Engineer: Which surface of the target does this binder cover?

Analyst: A patch of helices, an adjoining loop and an exposed strand on the quinol monooxygenase YgiN from Paracidovorax valerianellae. The structures and binding effects are all computed, so however plausible they seem, none is measured.

Engineer: The target sequence is: MPLPMTMTAAHVLISFTARPEAATTFQALMAQVRHDLPAVPGCRSVRVFTQHDDPCKVTLLETWASVAAHQAHIAQVVSSGAWDALAAHLSEAPESRYLNEMAD

The starting design, a 91-residue minibinder, is: NLHYSDKYLPMGPMLRPILEQLEKLKTAPLTPEEKRALAARIDRMSRIAIRLLRNSLKKASPEDRPEVEAMLRDAEKAYRAFREYAEKNVN

Predicted structure:
């Protein structure tokens, strides 16, 4: 059981809500994340979505080689101080979930 | 983390380092300048986490509210412990 979880791709849906006064700057930051994230070890893809009627809302759909690879990335973002800088633009805690791709 | 669901993934990793860095502040052989820098980082991280959680609590659904409250209580408890230590031990 634990081994298949560790060895399978991780799909993550993450939703951010920026403060209204920071929305434009936050979208620019997320465009940079979209550009940079594919180079991070274990990242297979990222798609970034803005909400049609709310410029404060940004959602990422990420695919990672494993849950472990994603968790290592989160740890690096926190330990490097990059998370502190990003979080200062937010109005609320981000929401996220790991997803399983439906089998045929 | 048994206390928090995957719904708030960044918050667990954010809160855990606050506690670890407080332990480092208490036990590591740090110069006065290093203590001040670490304390400033702990203070900033804690204040950001608490602000985000308070705002999330205002918007939380009834089913999410207990977990957000628990995260906020944990963050506030950690911040109080940090403040008490820092006031006595960091100039």
């Amino acid at each position: 059981m634990p081994l298949p979880m560790t060895m399978t791709a991780a799909h993550v849906l993450i939703s951010f809500t920026a403060r209204p006064e920071a929305a434009t700057t936050f979208q620019a930051l997320m465009a940079q994340v979209r550009h940079d994230l594919p180079a991070v070890p274990g990242c297979r893809s990222v798609r970034v979505f803005t909400q049609h009627d709310d410029p404060c809302k940004v959602t990422l759909l990420e695919t990672w080689a494993s849950v472990a690879a994603h968790q290592a990335h989160i740890a690096q973002v926190v330990s490097s101080g990059a998370w502190d800088a990003l979080a200062a633009h937010l109005s609320e805690a981000p929401e996220s979930r790991y997803l399983n791709e439906m089998a045929d | 983390n048994l206390h928090y669901s995957d719904k708030y993934l960044p918050m667990g990793p954010m809160l855990r380092p606050i506690l670890e860095q407080l332990e480092k502040l208490k036990t590591a052989p740090l110069t006065p300048e290093e203590k001040r820098a670490l304390a400033a980082r702990i203070d900033r991280m804690s204040r950001i986490a608490i602000r985000l959680l308070r705002n999330s609590l205002k918007k939380a659904s009834p089913e999410d509210r207990p977990e957000v409250e628990a995260m906020l209580r944990d963050a506030e408890k950690a911040y109080r412990a940090f403040r008490e230590y820092a006031e006595k031990n960091v100039n």

In the binder's first helix, Met14 rests against the target's Trp83. Is the Met14 to Trp mutant worse at binding than the starting design?

Analyst: No, it is predicted to be better, and it becomes the parent sequence, the best so far. The indole contacts the target's Val78, Trp83 and Ala87 and hydrogen-bonds to Asp84. Its mix of nonpolar surface and a hydrogen-bond donor probably suits this helical patch.

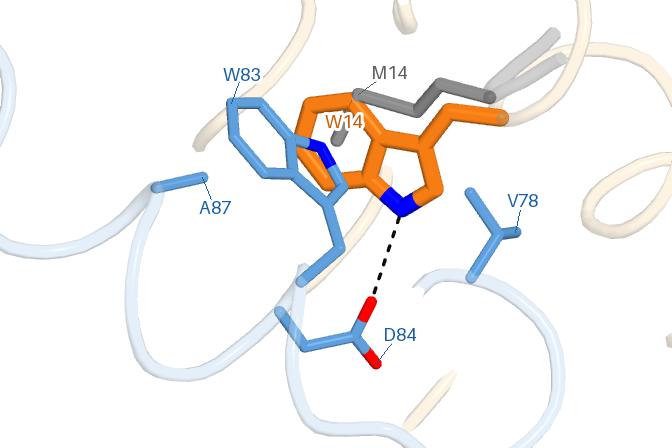
Binder Met14 to Trp, with the old side chain gray, the new one orange, and target Val78, Trp83, Asp84 and Ala87 blue. In every panel, a dashed line is a polar contact in that particular model; only those that persist from model to model count as bonds in the text.

Engineer: Leu9, in the same binder helix, touches the target's Tyr98 and makes a backbone hydrogen bond to Ser96. What does Leu9 to Gln do to the strength of the complex?

Analyst: It weakens it in the model, so Leu9 stays. Glutamine only grazes the target's Ser96, and both interactions disappear. A polar amide seems a poor substitute for leucine beside the aromatic ring.

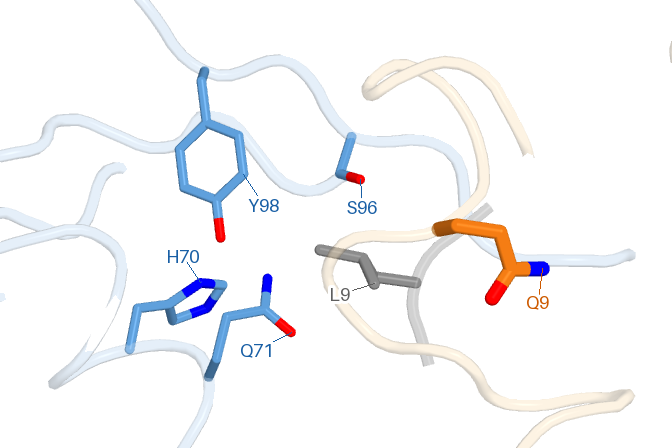
Binder Leu9 to Gln, with target His70, Gln71, Ser96 and Tyr98.

Engineer: The binder's loop residue Lys7 pairs backbone to backbone with the target's Ser96, close to the like-charged Arg97. Pick the word for Lys7 to Val: stronger or weaker?

Analyst: Much weaker, by prediction. Valine touches the target's Arg97, but the pairing is lost, the binder shifts, and its Asp6 lets go of target Ser96 and Tyr98. A short, branched side chain may upset the loop's fit along the strand. Lys7 stays.

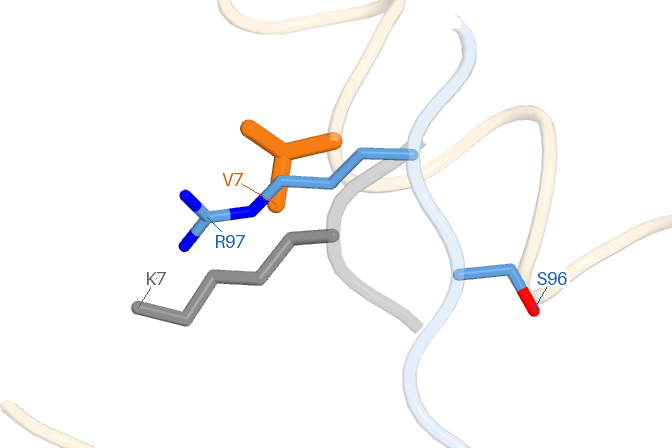
Binder Lys7 to Val, with target Ser96 and Arg97, the old binder overlaid on the new pose.

Engineer: In the binder's second helix, Met45 lies against the target's Asp84, and Ser56 hydrogen-bonds to the backbone of target Ala93. How would Met45 to Arg with Ser56 to Thr change engagement?

Analyst: They strengthen predicted engagement, and both enter the parent sequence. Arg45 forms a salt bridge with the target's Asp84, while binder Arg41 loses its own. Thr56 keeps the hydrogen bond and also nestles against target Ala93, presumably through its extra methyl. Either replacement could be responsible.

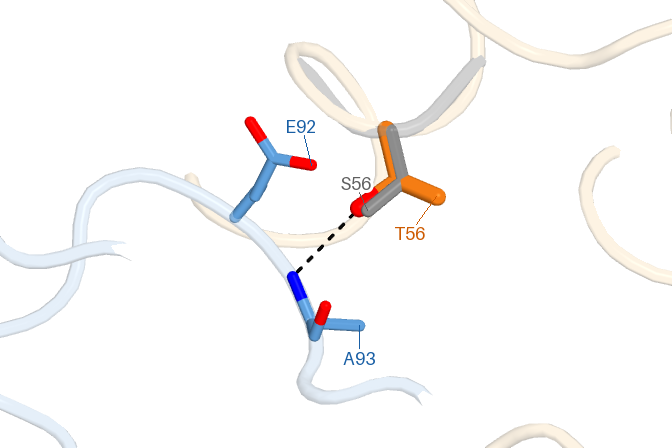
Binder Ser56 to Thr, with target Glu92 and Ala93.

Engineer: Binder Met11 contacts the target's Ala93. Binder Arg51 hydrogen-bonds to the backbone of target Leu90, near the positive Arg19. With Met11 to Leu and Arg51 to Glu, is the mutant going to bind worse?

Analyst: Yes, far worse in the prediction, and neither is kept. Leu11 still reaches the target's Ala93, but Glu51 finds no lasting partner, even with Arg19 in the area. Glutamate cannot donate to a backbone carbonyl, which may explain the loss, though the two replacements aren't separated.

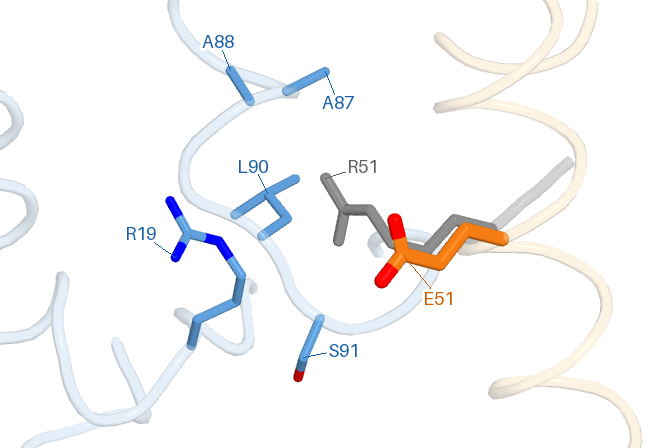
Binder Arg51 to Glu, with target Arg19, Ala87, Ala88, Leu90 and Ser91.

Engineer: Leu52, in the binder's second helix, sits against the target loop at Leu90, Ser91 and Glu92. Tell me plainly whether Leu52 to Ser helps or harms binding.

Analyst: It harms predicted binding severely and is dropped. The binder can no longer be placed reliably, so there are no new contacts to trust. Serine is probably too small and polar to cover that loop.

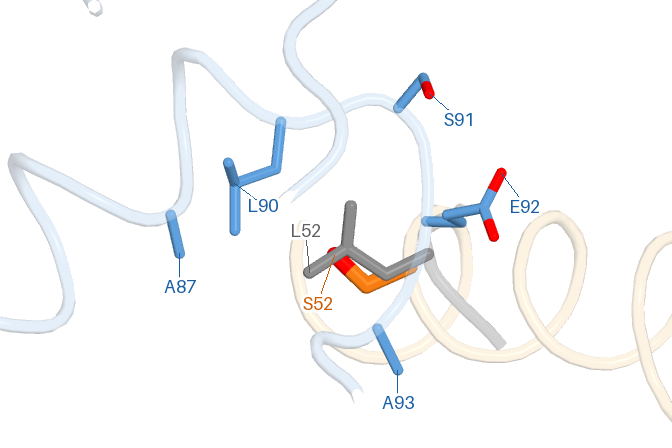
Binder Leu52 to Ser, overlaid on the earlier pose, with target Ala87 and Leu90 through Ala93.

Engineer: Binder Asp6 touches the target's Tyr98 and makes a backbone hydrogen bond to Ser96, while binder Arg45 bridges to target Asp84. Is a mutant with Asp6 to Glu and Arg45 to Lys worse than the parent sequence?

Analyst: Yes, it is expected to bind worse, so both are set aside. Glu6 keeps the old contacts, but Lys45 hardly reaches the target's Asp84. Arginine's longer, forked tip may suit that carboxylate better, although Glu6 could share the blame.

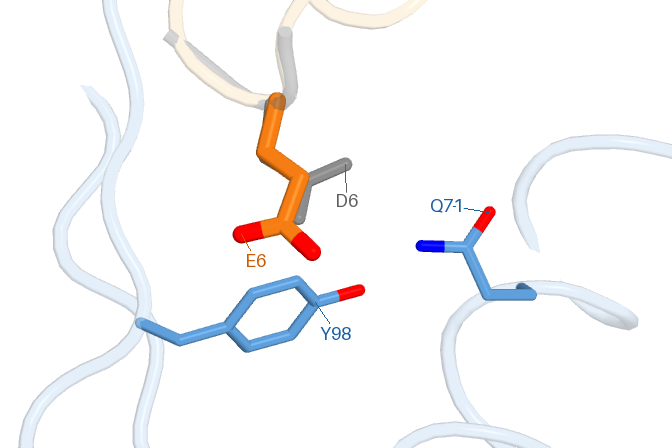
Binder Asp6 to Glu, with target Gln71 and Tyr98.

Engineer: Binder Trp14 now lies across the target's Val78, Trp83, Asp84 and Ala87, hydrogen-bonding to Asp84. What does Trp14 to Gln do to the complex's strength?

Analyst: Nothing notable is predicted, and Trp14 stays. Glutamine still contacts the target's Val78 and Trp83 and hydrogen-bonds to Trp83, while binder Pro10 and Met11 pick up contact with target Pro94. So a large ring seems unnecessary if the side chain can both pack and hydrogen-bond.

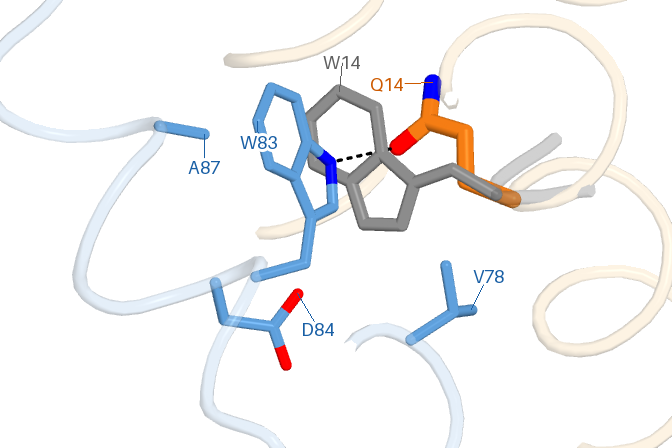
Binder Trp14 to Gln, with target Val78, Trp83, Asp84 and Ala87.

Engineer: Back to binder Leu52, against the target's Leu90, Ser91 and Glu92. Is binding stronger or weaker with Leu52 to Asp?

Analyst: Far weaker, as modelled, and again no dependable pose emerges. Aspartate removes nonpolar surface and would put a negative charge near the target's Glu92. Since uncharged serine fares badly too, losing leucine's packing is the likelier common cause. Leu52 remains.

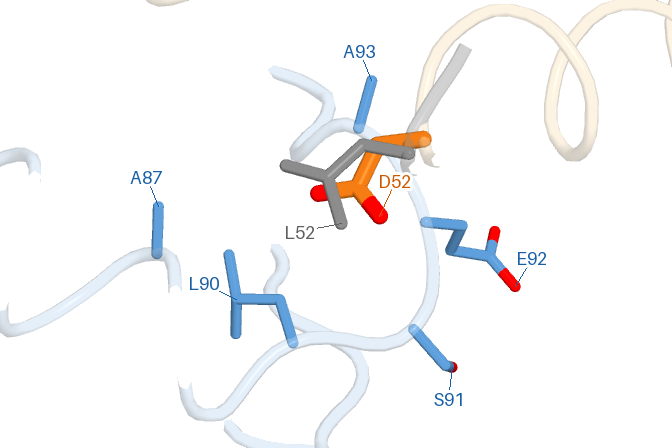
Binder Leu52 to Asp, with target Ala87 and Leu90 through Ala93.

Engineer: Binder Lys7 still pairs with the target's Ser96 backbone, beside Arg97. How would Lys7 to Arg change engagement?

Analyst: It leaves predicted engagement about the same, so Lys7 stays. Arginine preserves the pairing and leans on the target's Arg97 despite their shared charge, and binder Leu9 regains its backbone bond to Ser96. Together with valine, this suggests that keeping the pairing matters more than avoiding like charges.

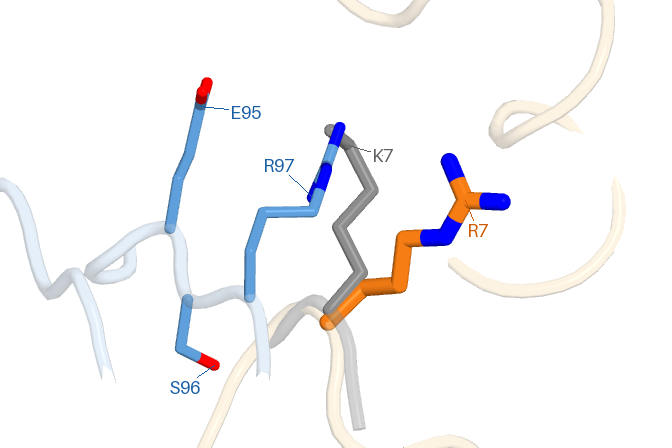
Binder Lys7 to Arg, with target Glu95, Ser96 and Arg97.

Engineer: Binder Arg45 and Lys59 form salt bridges with the target's Asp84 and Glu92, respectively. Are Arg45 to Ala and Lys59 to Ala together going to make binding worse?

Analyst: Yes, the computed loss is large, and the pair is discarded. Both bridges vanish and the binder shifts. Its Arg44 picks up the target's Asp84, apparently without making up the difference. The bridges may help hold the second helix in place, but their separate shares are unknown.

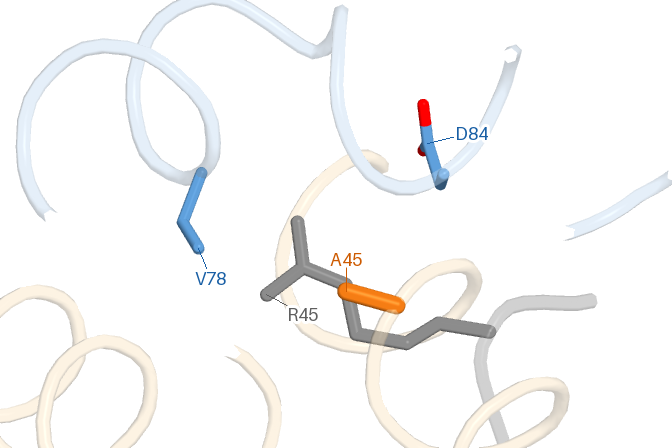
Binder Arg45 to Ala, with target Val78 and Asp84.

Engineer: Pro10, early in the binder's first helix, contacts the target's Trp83. Does Pro10 to Gln help or harm?

Analyst: It helps, according to the prediction, and joins the parent sequence. Glutamine touches the same Trp83, so its own contacts don't explain the gain. Nearby, binder Lys7 meets target Glu95, binder Tyr8 meets target Ala93, and binder Leu9 gains a backbone bond to target Ser96. Removing proline's rigid ring may let this stretch settle against the strand.

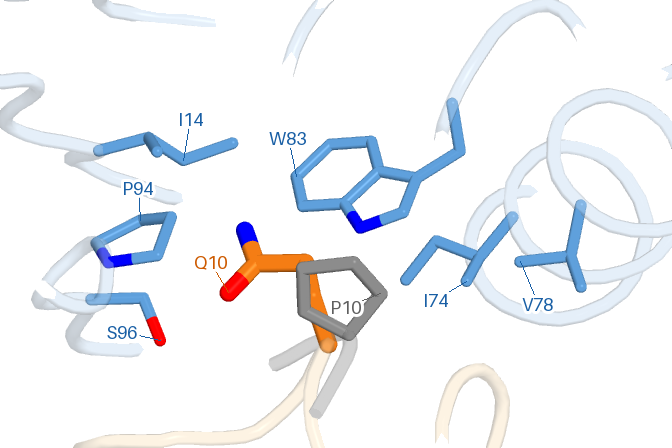
Binder Pro10 to Gln, with target Ile14, Ile74, Val78, Trp83, Pro94 and Ser96.

Engineer: So binder Tyr8 rests on the target's Ala93, and binder Lys59 still bridges to target Glu92. Is the mutant with Tyr8 to Lys and Lys59 to Glu worse than the parent sequence?

Analyst: Yes, it is predicted to be much worse, and neither carries forward. Lys8 holds no stable contact, Glu59 only brushes the target's Glu92, and the binder moves, its Asp6 leaving the strand. Turning attraction into repulsion is a plausible cause, but so is losing the tyrosine ring.

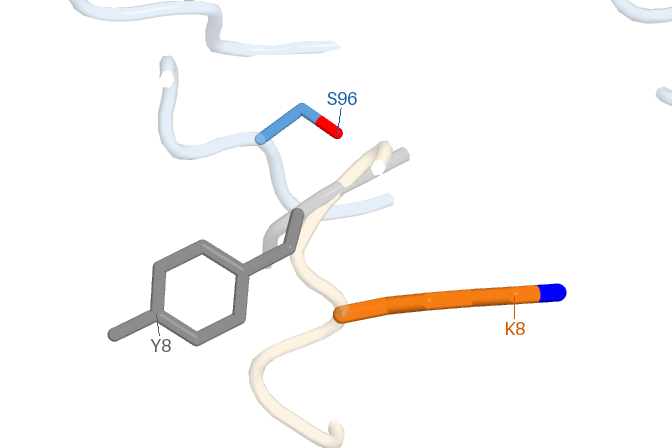
Binder Tyr8 to Lys, with target Ser96, the old binder overlaid on the new pose.

Engineer: Binder Leu9 now contacts the target's His70, Ser96 and Tyr98, and binder Arg45 still pairs with target Asp84. What do Leu9 to Lys and Arg45 to Met do to the complex?

Analyst: They weaken it in the prediction, so the parent sequence stands. Lys9 retains only the target's Tyr98. Met45 touches target Asp84 without a salt bridge, though binder Arg41 supplies one. That compensation hints at position 9 as the problem, without isolating it.

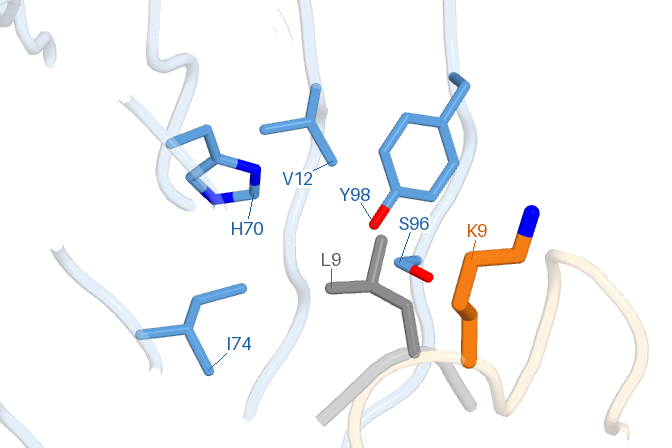
Binder Leu9 to Lys, with target Val12, His70, Ile74, Ser96 and Tyr98.

Engineer: Besides that packing, binder Leu9 has its backbone bond to the target's Ser96. Stronger or weaker for Leu9 to Pro?

Analyst: The model says weaker, and leucine stays. Proline touches the target's Ile74 and Ser96 but misses His70 and Tyr98. It has no backbone NH to donate and that bond disappears, as do backbone bonds to Ser96 from binder Asp6 and Lys7. Being nonpolar apparently isn't enough here.

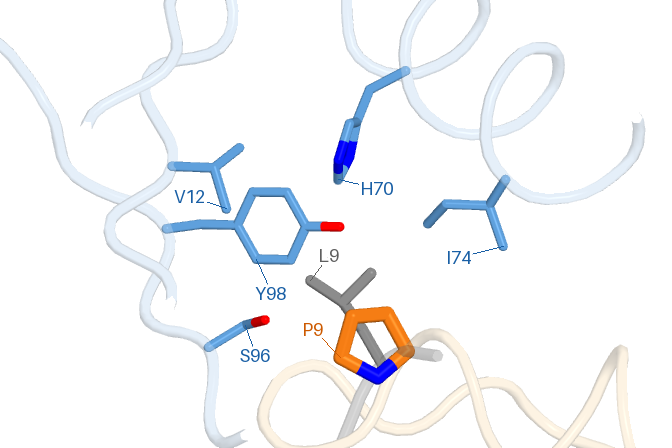
Binder Leu9 to Pro, with target Val12, His70, Ile74, Ser96 and Tyr98.

Engineer: With Gln10 now beside it and the target's His70, Ser96 and Tyr98 around it, how would binder Leu9 to Gln change engagement?

Analyst: It again weakens predicted engagement and isn't kept. This time glutamine hydrogen-bonds to the target's Gln71, Ser96 and Tyr98 and also touches Ile74, while binder Lys7 loses a backbone bond to Ser96. The new polar contacts probably don't repay the cost of taking an amide out of water and giving up leucine's fit.

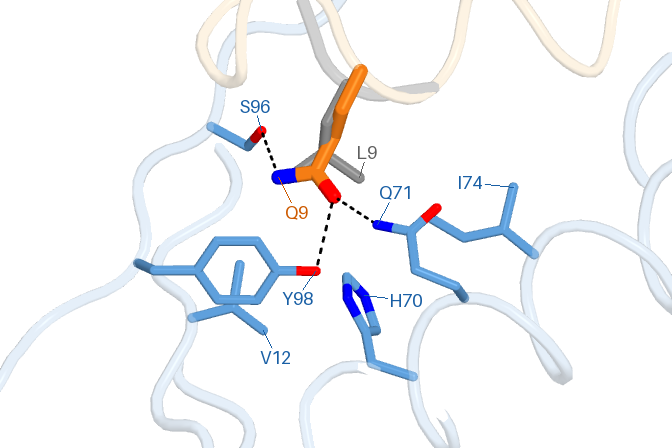
Binder Leu9 to Gln, with target Val12, His70, Gln71, Ile74, Ser96 and Tyr98.

Engineer: Which design comes out best overall?

Analyst: The one combining Pro10 to Gln, Met14 to Trp, Met45 to Arg and Ser56 to Thr. It is predicted to bind far better than the start, with a confidently modelled interface.

Its sequence is: NLHYSDKYLQMGPWLRPILEQLEKLKTAPLTPEEKRALAARIDRRSRIAIRLLRNTLKKASPEDRPEVEAMLRDAEKAYRAFREYAEKNVN

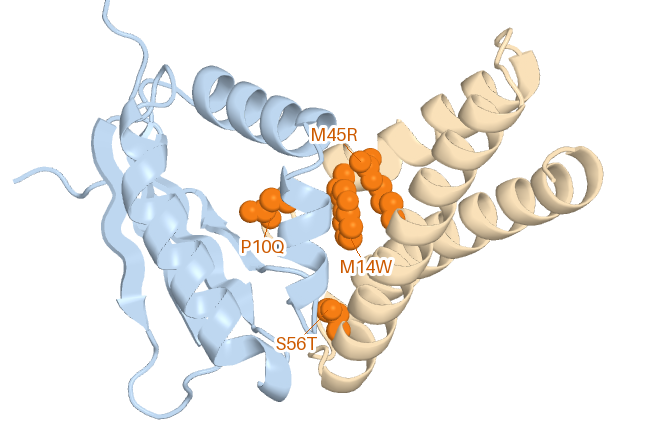
The whole final complex, with the target pale blue, the binder pale orange, and side chains that differ from the start as orange spheres.

Engineer: What does this target want from a binder?

Analyst: The predictions favor leucine at binder position 52, against the target's Leu90 to Glu92, and at position 9, beside target His70 and Tyr98. They favor backbone pairing with the target's Ser96, with a long side chain such as lysine or arginine at binder position 7, and glutamine over proline at 10. At binder position 14, tryptophan or glutamine can both pack and hydrogen-bond around the target's Trp83.

Less certainly, because the evidence comes from paired replacements, they favor binder Arg45 and Lys59 facing the target's Asp84 and Glu92, with binder Arg51 and Thr56 bonding to the target loop's backbone. They argue against small polar residues at binder position 52, polar residues or proline at 9, valine at 7 and, tentatively, glutamate at 51 or 59.